The target is a DUF7674 domain-containing protein from Candidatus Paracaedibacteraceae.

Target sequence: MSRFDFSKYCNDKLFATFPKLFKDDRYKKIIHETLGDPELTAHTIYEDVFFDYVFSLISEDSLKNKAEIKKAFELIEELANHEDIETRCVVDVSFIEPLLAKLKPTRDIEKYLGSKSLEMAREIGASMFGFNPITWEKEED

Starting antibody Fv, numbered sequentially along each chain: VH: EVQLQQSGVELVRAGSSVKMSCKASGYTFTKFYMNWVKQRPGQGLEWIGYNLPSEDEIAYNEKFKGKTTLTVDKSSSTAYMQLRSLTSEDSAVYFCARGPYIEILRNFDYWGQGTTLTVSS VL: DIQMTQIPSSLSASLGDRVSISCRASQDIDEYLNWYQQKPDGTIKLLIYFTDVLQSGVPSRFSGSGSGTDYSLTISNLEQEDIATYFCQQGYSFPLTFGGGTKLEIK

Every structure and binding outcome here is computed, not measured.

Round 1 makes heavy L52P, I104V and L105S. With these in place, the binder is predicted to bind far worse, and no reliable pose emerges. In the starting design, heavy L52 only grazes target K8, but in CDR-H3, I104 rests on target F15, A16 and F22, and L105 also leans on F22. Smaller side chains may leave that hydrophobic patch poorly covered, though the proline could be at fault too.

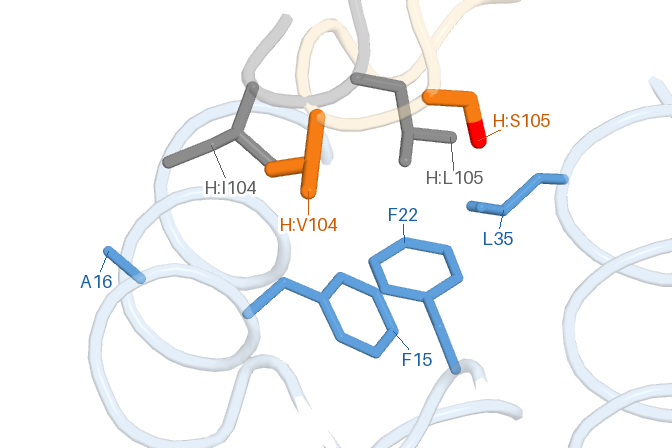
Heavy I104V and L105S near target F15, A16 and F22, with old side chains gray, new ones orange and target residues blue. These views use one predicted model apiece and draw its polar contacts as dashes; the text goes by what most predictions agree on, which may be fewer bonds.

Round 2 tries light Y32D, F50P and D52S. Predicted affinity falls sharply, again without a dependable pose. In CDR-L2, light F50 lies against target P19, F22 and K23, while D52 forms a salt bridge with K23. Light Y32 merely brushes P19. The edits remove a broad ring and a charge pair together, so their costs cannot be separated.

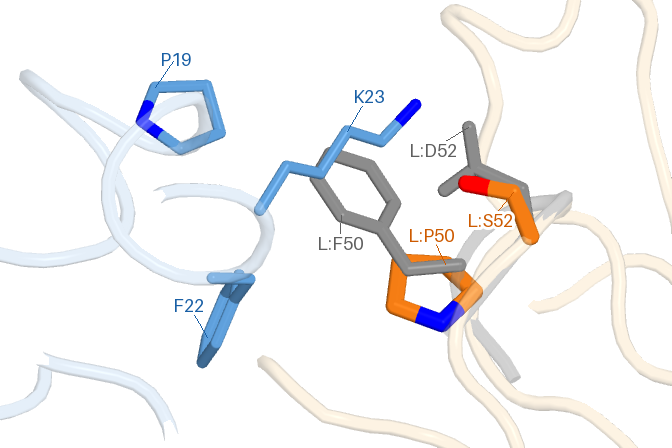
Light F50P and D52S, overlaid on the starting pose, beside target P19, F22 and K23.

Round 3 combines heavy L52Y and Y101F with light F50V. This form is predicted to grip the target far less tightly, and its placement is uncertain. Heavy Y101 normally hydrogen-bonds to target D5 and K8 and packs against K8 and P38. Phenylalanine lacks its hydroxyl, valine offers less surface at light 50, and tyrosine adds bulk at heavy 52. Any of these could matter.

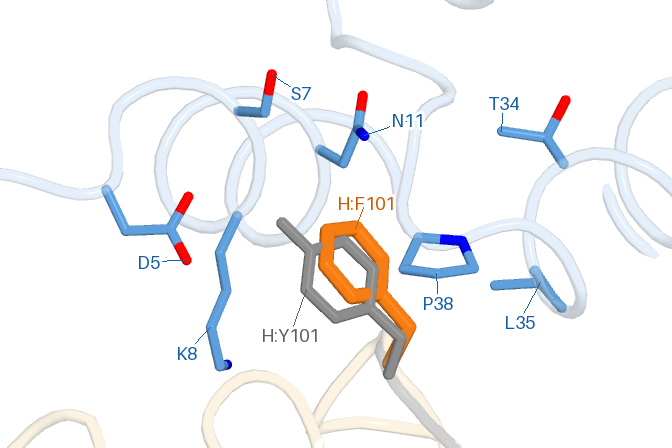
Heavy Y101F near target D5, K8 and P38.

Round 4 brings heavy E55L and light Y92D. In this binder, the pair boosts predicted binding, and the variant becomes the incumbent. Heavy E55, in CDR-H2, barely reaches target R3 and D5, whereas leucine settles against K8. A lysine's long hydrocarbon stem makes a good partner for leucine, which may explain the gain. Light 92 has no lasting target contact either way, but its edit could still contribute.

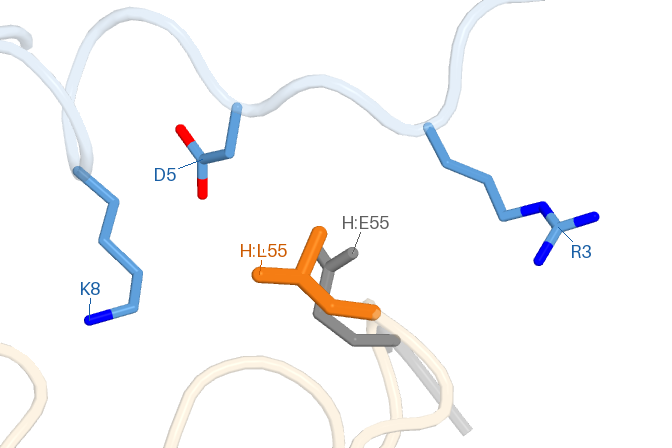
Heavy E55L with target R3, D5 and K8.

Round 5 tests heavy K31H and L52P with light S56R. The variant's predicted engagement with the target fades. At heavy 31, in CDR-H1, histidine keeps the contact with target P38 but gives up lysine's salt bridge to D5. Proline at heavy 52 drops the packing that leucine now makes on target K8, and light 56 still only skims target H32. Heavy L55 picks up target S2, but heavy F32 leaves P38 and I104 leaves F22, suggesting a looser fit overall.

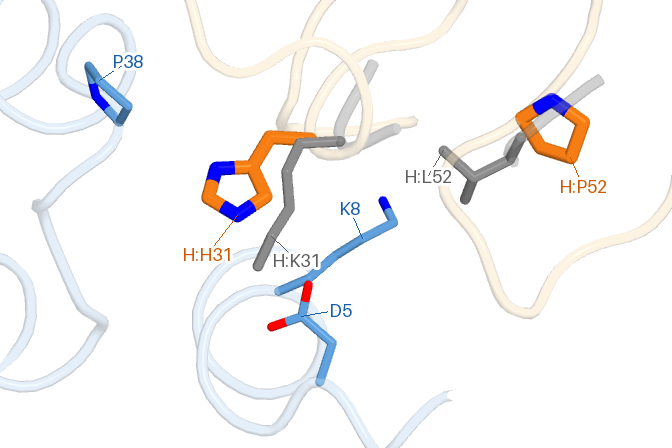
Heavy K31H and L52P near target D5, K8 and P38.

Round 6 pairs heavy L105K with light F50L and S56I. With these edits, the binder is expected to bind far worse, and it finds no convincing pose. Heavy L105 and light F50 both press on target F22 in the incumbent. Putting a charge on one side of that ring while removing its aromatic partner on the other plausibly spoils the patch.

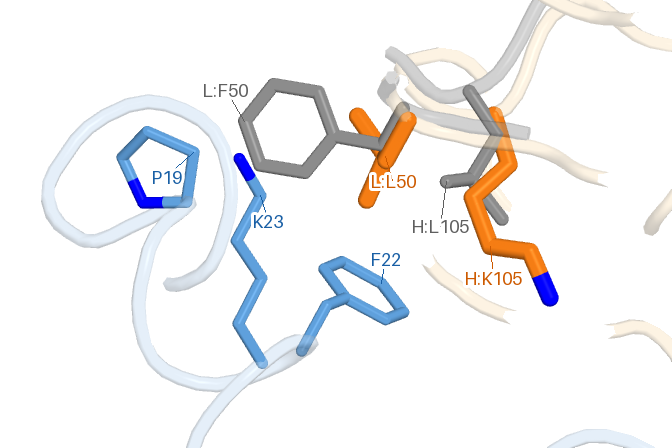
Light F50L and heavy L105K around target P19, F22 and K23.

Round 7 introduces heavy F32Y with light Y32E and D52S. Predicted affinity is roughly maintained, and the incumbent stays. Heavy 32 trades packing on target P38 for a faint touch on L35 and G36, light 32 loses its slight contact with P19, and light 52 loses its salt bridge to K23. Heavy Y101 and light F50 also shed contacts, while heavy E103 packs against the like-charged target D12. The contacts don't explain the tie, but the light D52 salt bridge appears dispensable here.

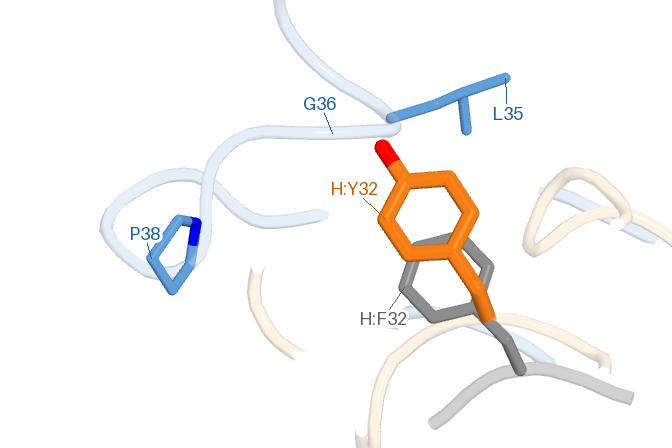
Heavy F32Y beside target L35, G36 and P38.

Round 8 makes heavy L52F and I104P. This form grips the target less tightly in the prediction. Phenylalanine packs on target K8 as leucine does. Proline at heavy 104, however, touches target D12 and A16 and abandons F15 and F22, and heavy Y101 comes away from P38. Losing isoleucine's reach to the two aromatic rings is the likelier cost.

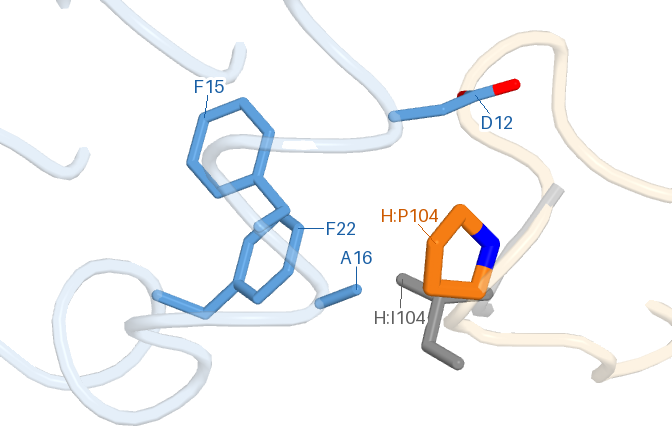
Heavy I104P with target D12, F15, A16 and F22.

Round 9 tries heavy Y101G and light F50Y. In this binder, they leave predicted binding about the same, and neither is kept. Tyrosine at light 50 preserves the packing on target P19, F22 and K23, along with the backbone hydrogen bond to K23. Glycine at heavy 101 retains only its backbone hydrogen bond to target K8. Heavy K31 loses its salt bridge and heavy F32 leaves P38, while light E31 gains a salt bridge to target K20. The heavy Y101 ring seems less essential than its contacts suggest, although the light edit may compensate.

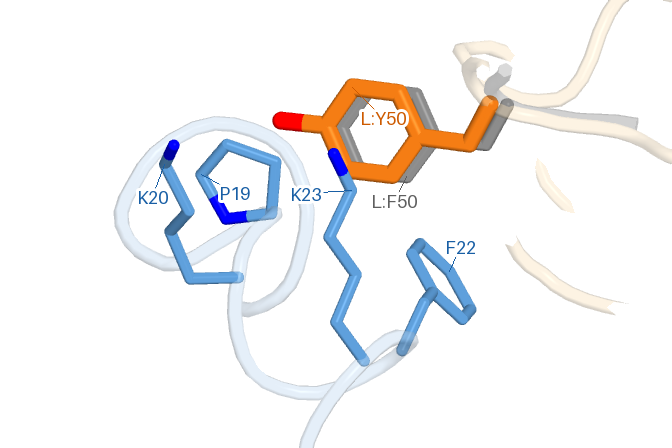
Light F50Y against target P19, K20, F22 and K23.

Round 10 changes CDR-H3 with heavy E103R and L105T. The variant's modelled engagement drops steeply, leaving no trustworthy pose. Heavy E103 bonds to target D12 through its backbone, which arginine could in principle also do. Threonine is smaller and more polar than the leucine that covers target F22. That echoes rounds 1 and 6, though heavy L105 is never changed alone.

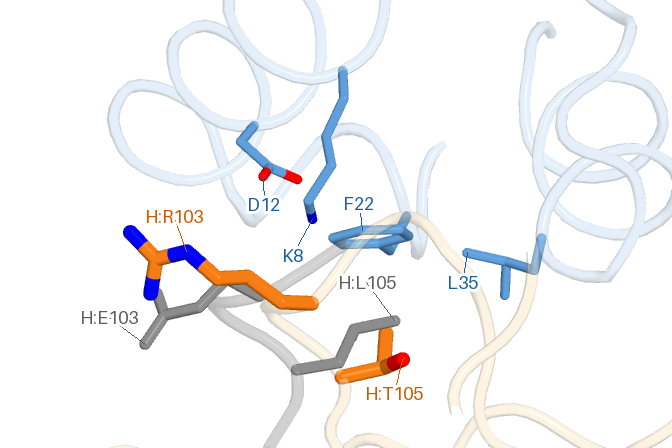
Heavy E103R and L105T near target D12 and F22.

Round 11 brings heavy T28N, P100Y and N107H. With these in place, the binder is predicted to bind better, and it takes over as the incumbent. Heavy P100 has no steady target contact, but tyrosine reaches target F22, even as heavy I104 lets go of it. Heavy Y101 also gains target L35. Neither heavy N28 nor H107 holds a contact, so the added aromatic surface is a reasonable, unproven explanation.

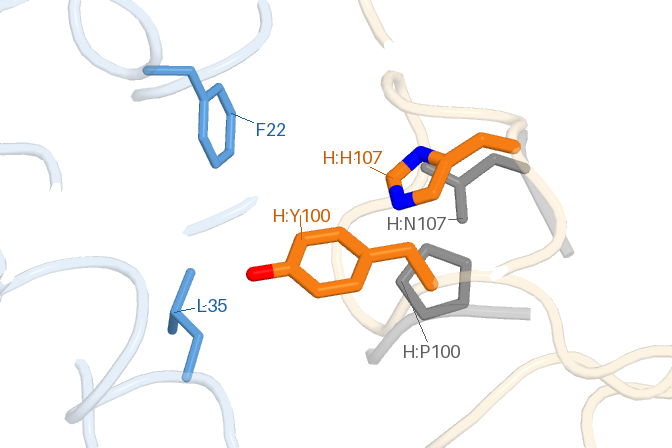
Heavy P100Y and N107H with target F22 and L35.

Round 12 combines heavy L52Y and I58T with light Y32F. Predicted affinity worsens greatly. Yet heavy 52 still packs on target K8, heavy 58 still makes no steady contact, and light 32 still grazes P19. The contacts don't account for the drop, though heavy L52Y also appears in round 3.

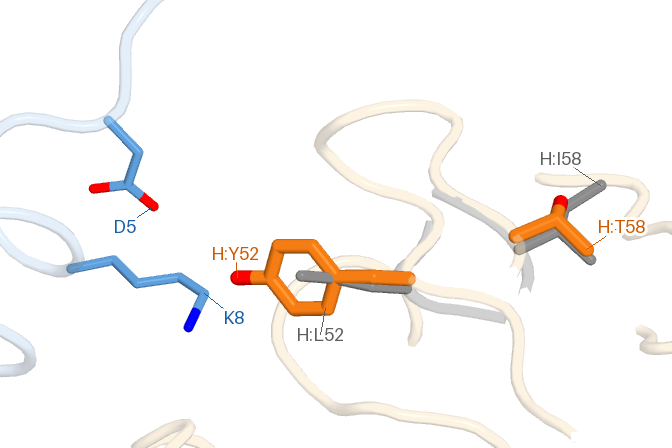
Heavy L52Y and I58T with target D5 and K8.

Round 13 tests heavy L55I and Y100H with light F50I. This form is expected to hold the target less tightly. In the incumbent, heavy L55 packs on target K8 and makes a backbone hydrogen bond to S2, while isoleucine only brushes S2 and R3. Heavy 100 shifts from target F22 to L35, and heavy I102 also loses F22. Light I50 keeps F22 and K23 but misses P19. Thinner packing at both sites probably adds up.

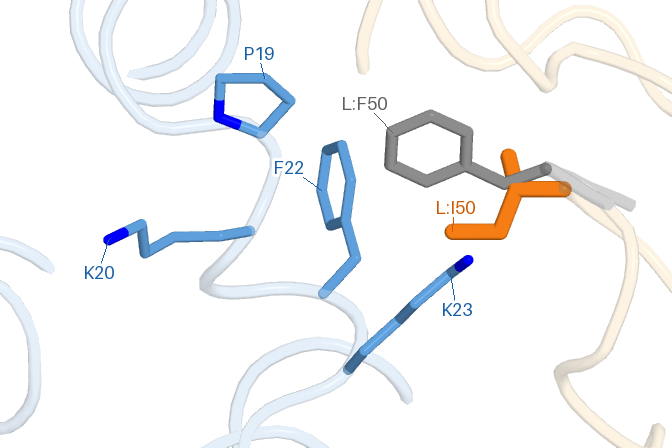
Light F50I beside target P19, K20, F22 and K23.

Round 14 makes light E31T, F50P and D52S. In this binder, they greatly reduce predicted binding, and no pose is credible. Light E31, in CDR-L1, pairs with target K20 and K23, and light D52 also pairs with K23, so these lysines lose their acidic partners as the F50 ring goes. Since D52S is tolerated in round 7, the proline shared with round 2 is the stronger suspect.

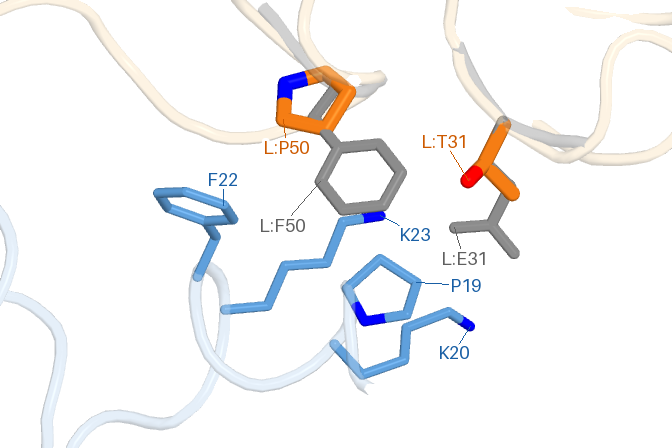
Light F50P and E31T, overlaid on the incumbent's pose, near target P19, K20, F22 and K23.

Round 15 introduces heavy K31Y, I58T and G99R. The variant's predicted engagement intensifies, making it the new incumbent. Heavy Y31 gives up the salt bridge to target D5 but keeps packing on P38, where heavy N28 joins it. Heavy Y101 exchanges its hydrogen bonds with K8 for one to D5, and heavy Y100 gains target H32 while leaving F22. Heavy T58 and R99 make no steady target contact. Tyrosine may suit the proline's ring, but no edit can claim the gain alone. This result also makes I58T a less likely culprit for round 12.

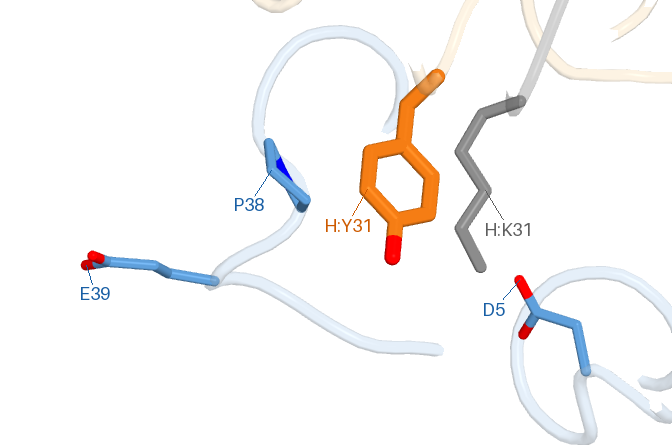
Heavy K31Y near target D5, P38 and E39.

Round 16 tries heavy L55M with light Y32L and D52Y. With these edits, the binder is predicted to bind far worse. Heavy L55 now packs on target R3 and hydrogen-bonds to S2 through its backbone, whereas methionine barely meets S2 and D5. Light Y52 packs on K23 without the salt bridge, and light L32 loses touch with P19. Heavy Y101 swaps its hydrogen bond to D5 for contacts with K8 and L35, while heavy I102 and E103 stop packing on D12. These scattered shifts may together explain the decline.

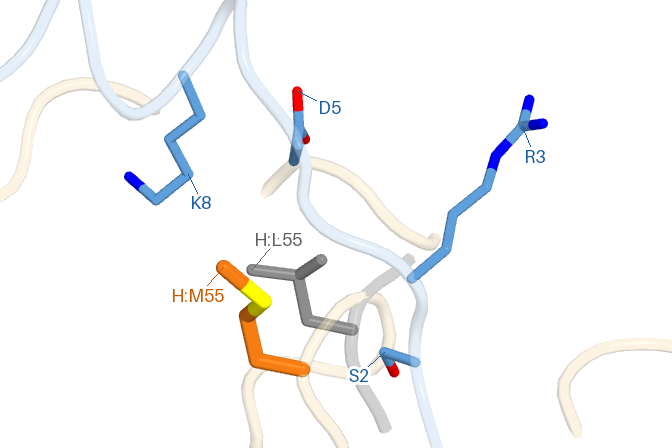
Heavy L55M with target S2, R3, D5 and K8.

The best design overall is the round 15 incumbent, which has a confidently modelled interface and is predicted to bind far better than the start. It carries heavy T28N, K31Y, E55L, I58T, G99R, P100Y and N107H, plus light Y92D.

Final sequence: VH: EVQLQQSGVELVRAGSSVKMSCKASGYNFTYFYMNWVKQRPGQGLEWIGYNLPSLDETAYNEKFKGKTTLTVDKSSSTAYMQLRSLTSEDSAVYFCARRYYIEILRHFDYWGQGTTLTVSS VL: DIQMTQIPSSLSASLGDRVSISCRASQDIDEYLNWYQQKPDGTIKLLIYFTDVLQSGVPSRFSGSGSGTDYSLTISNLEQEDIATYFCQQGDSFPLTFGGGTKLEIK

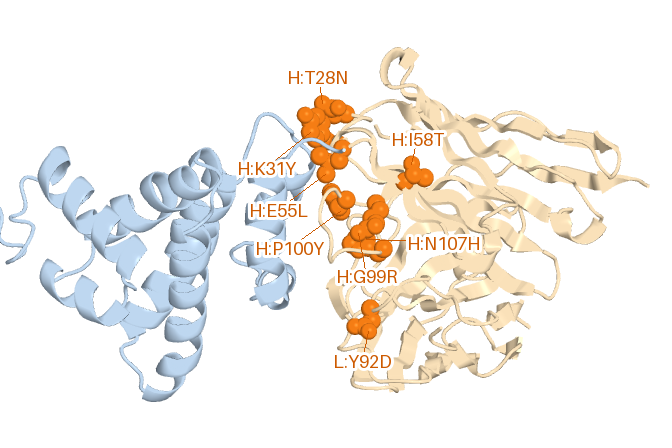
The final complex, with the target pale blue, the binder pale orange and side chains that differ from the start as orange spheres.

The predictions favor hydrophobic cover for the target's helical patch around F15, A16, P19 and F22. Heavy I102, I104 and L105 supply it, together with an aromatic ring at light 50, where tyrosine also seems acceptable. Nearby, acidic light E31 and D52 meet target K20 and K23, though D52 looks replaceable by serine.

Elsewhere, the favored design uses leucine at heavy 55 by target S2 and R3, and tyrosines at heavy 31 on P38, heavy 33 on K8 and heavy 100 on H32 and L35. Heavy Y101 contacts target D5 and K8, but its ring may be optional.

The predictions argue against shrinking heavy I104, making heavy L105 polar or charged, putting a nonaromatic residue at light 50, or replacing leucine at heavy 52 or 55. Every round combines edits, so these are recurring patterns rather than isolated effects.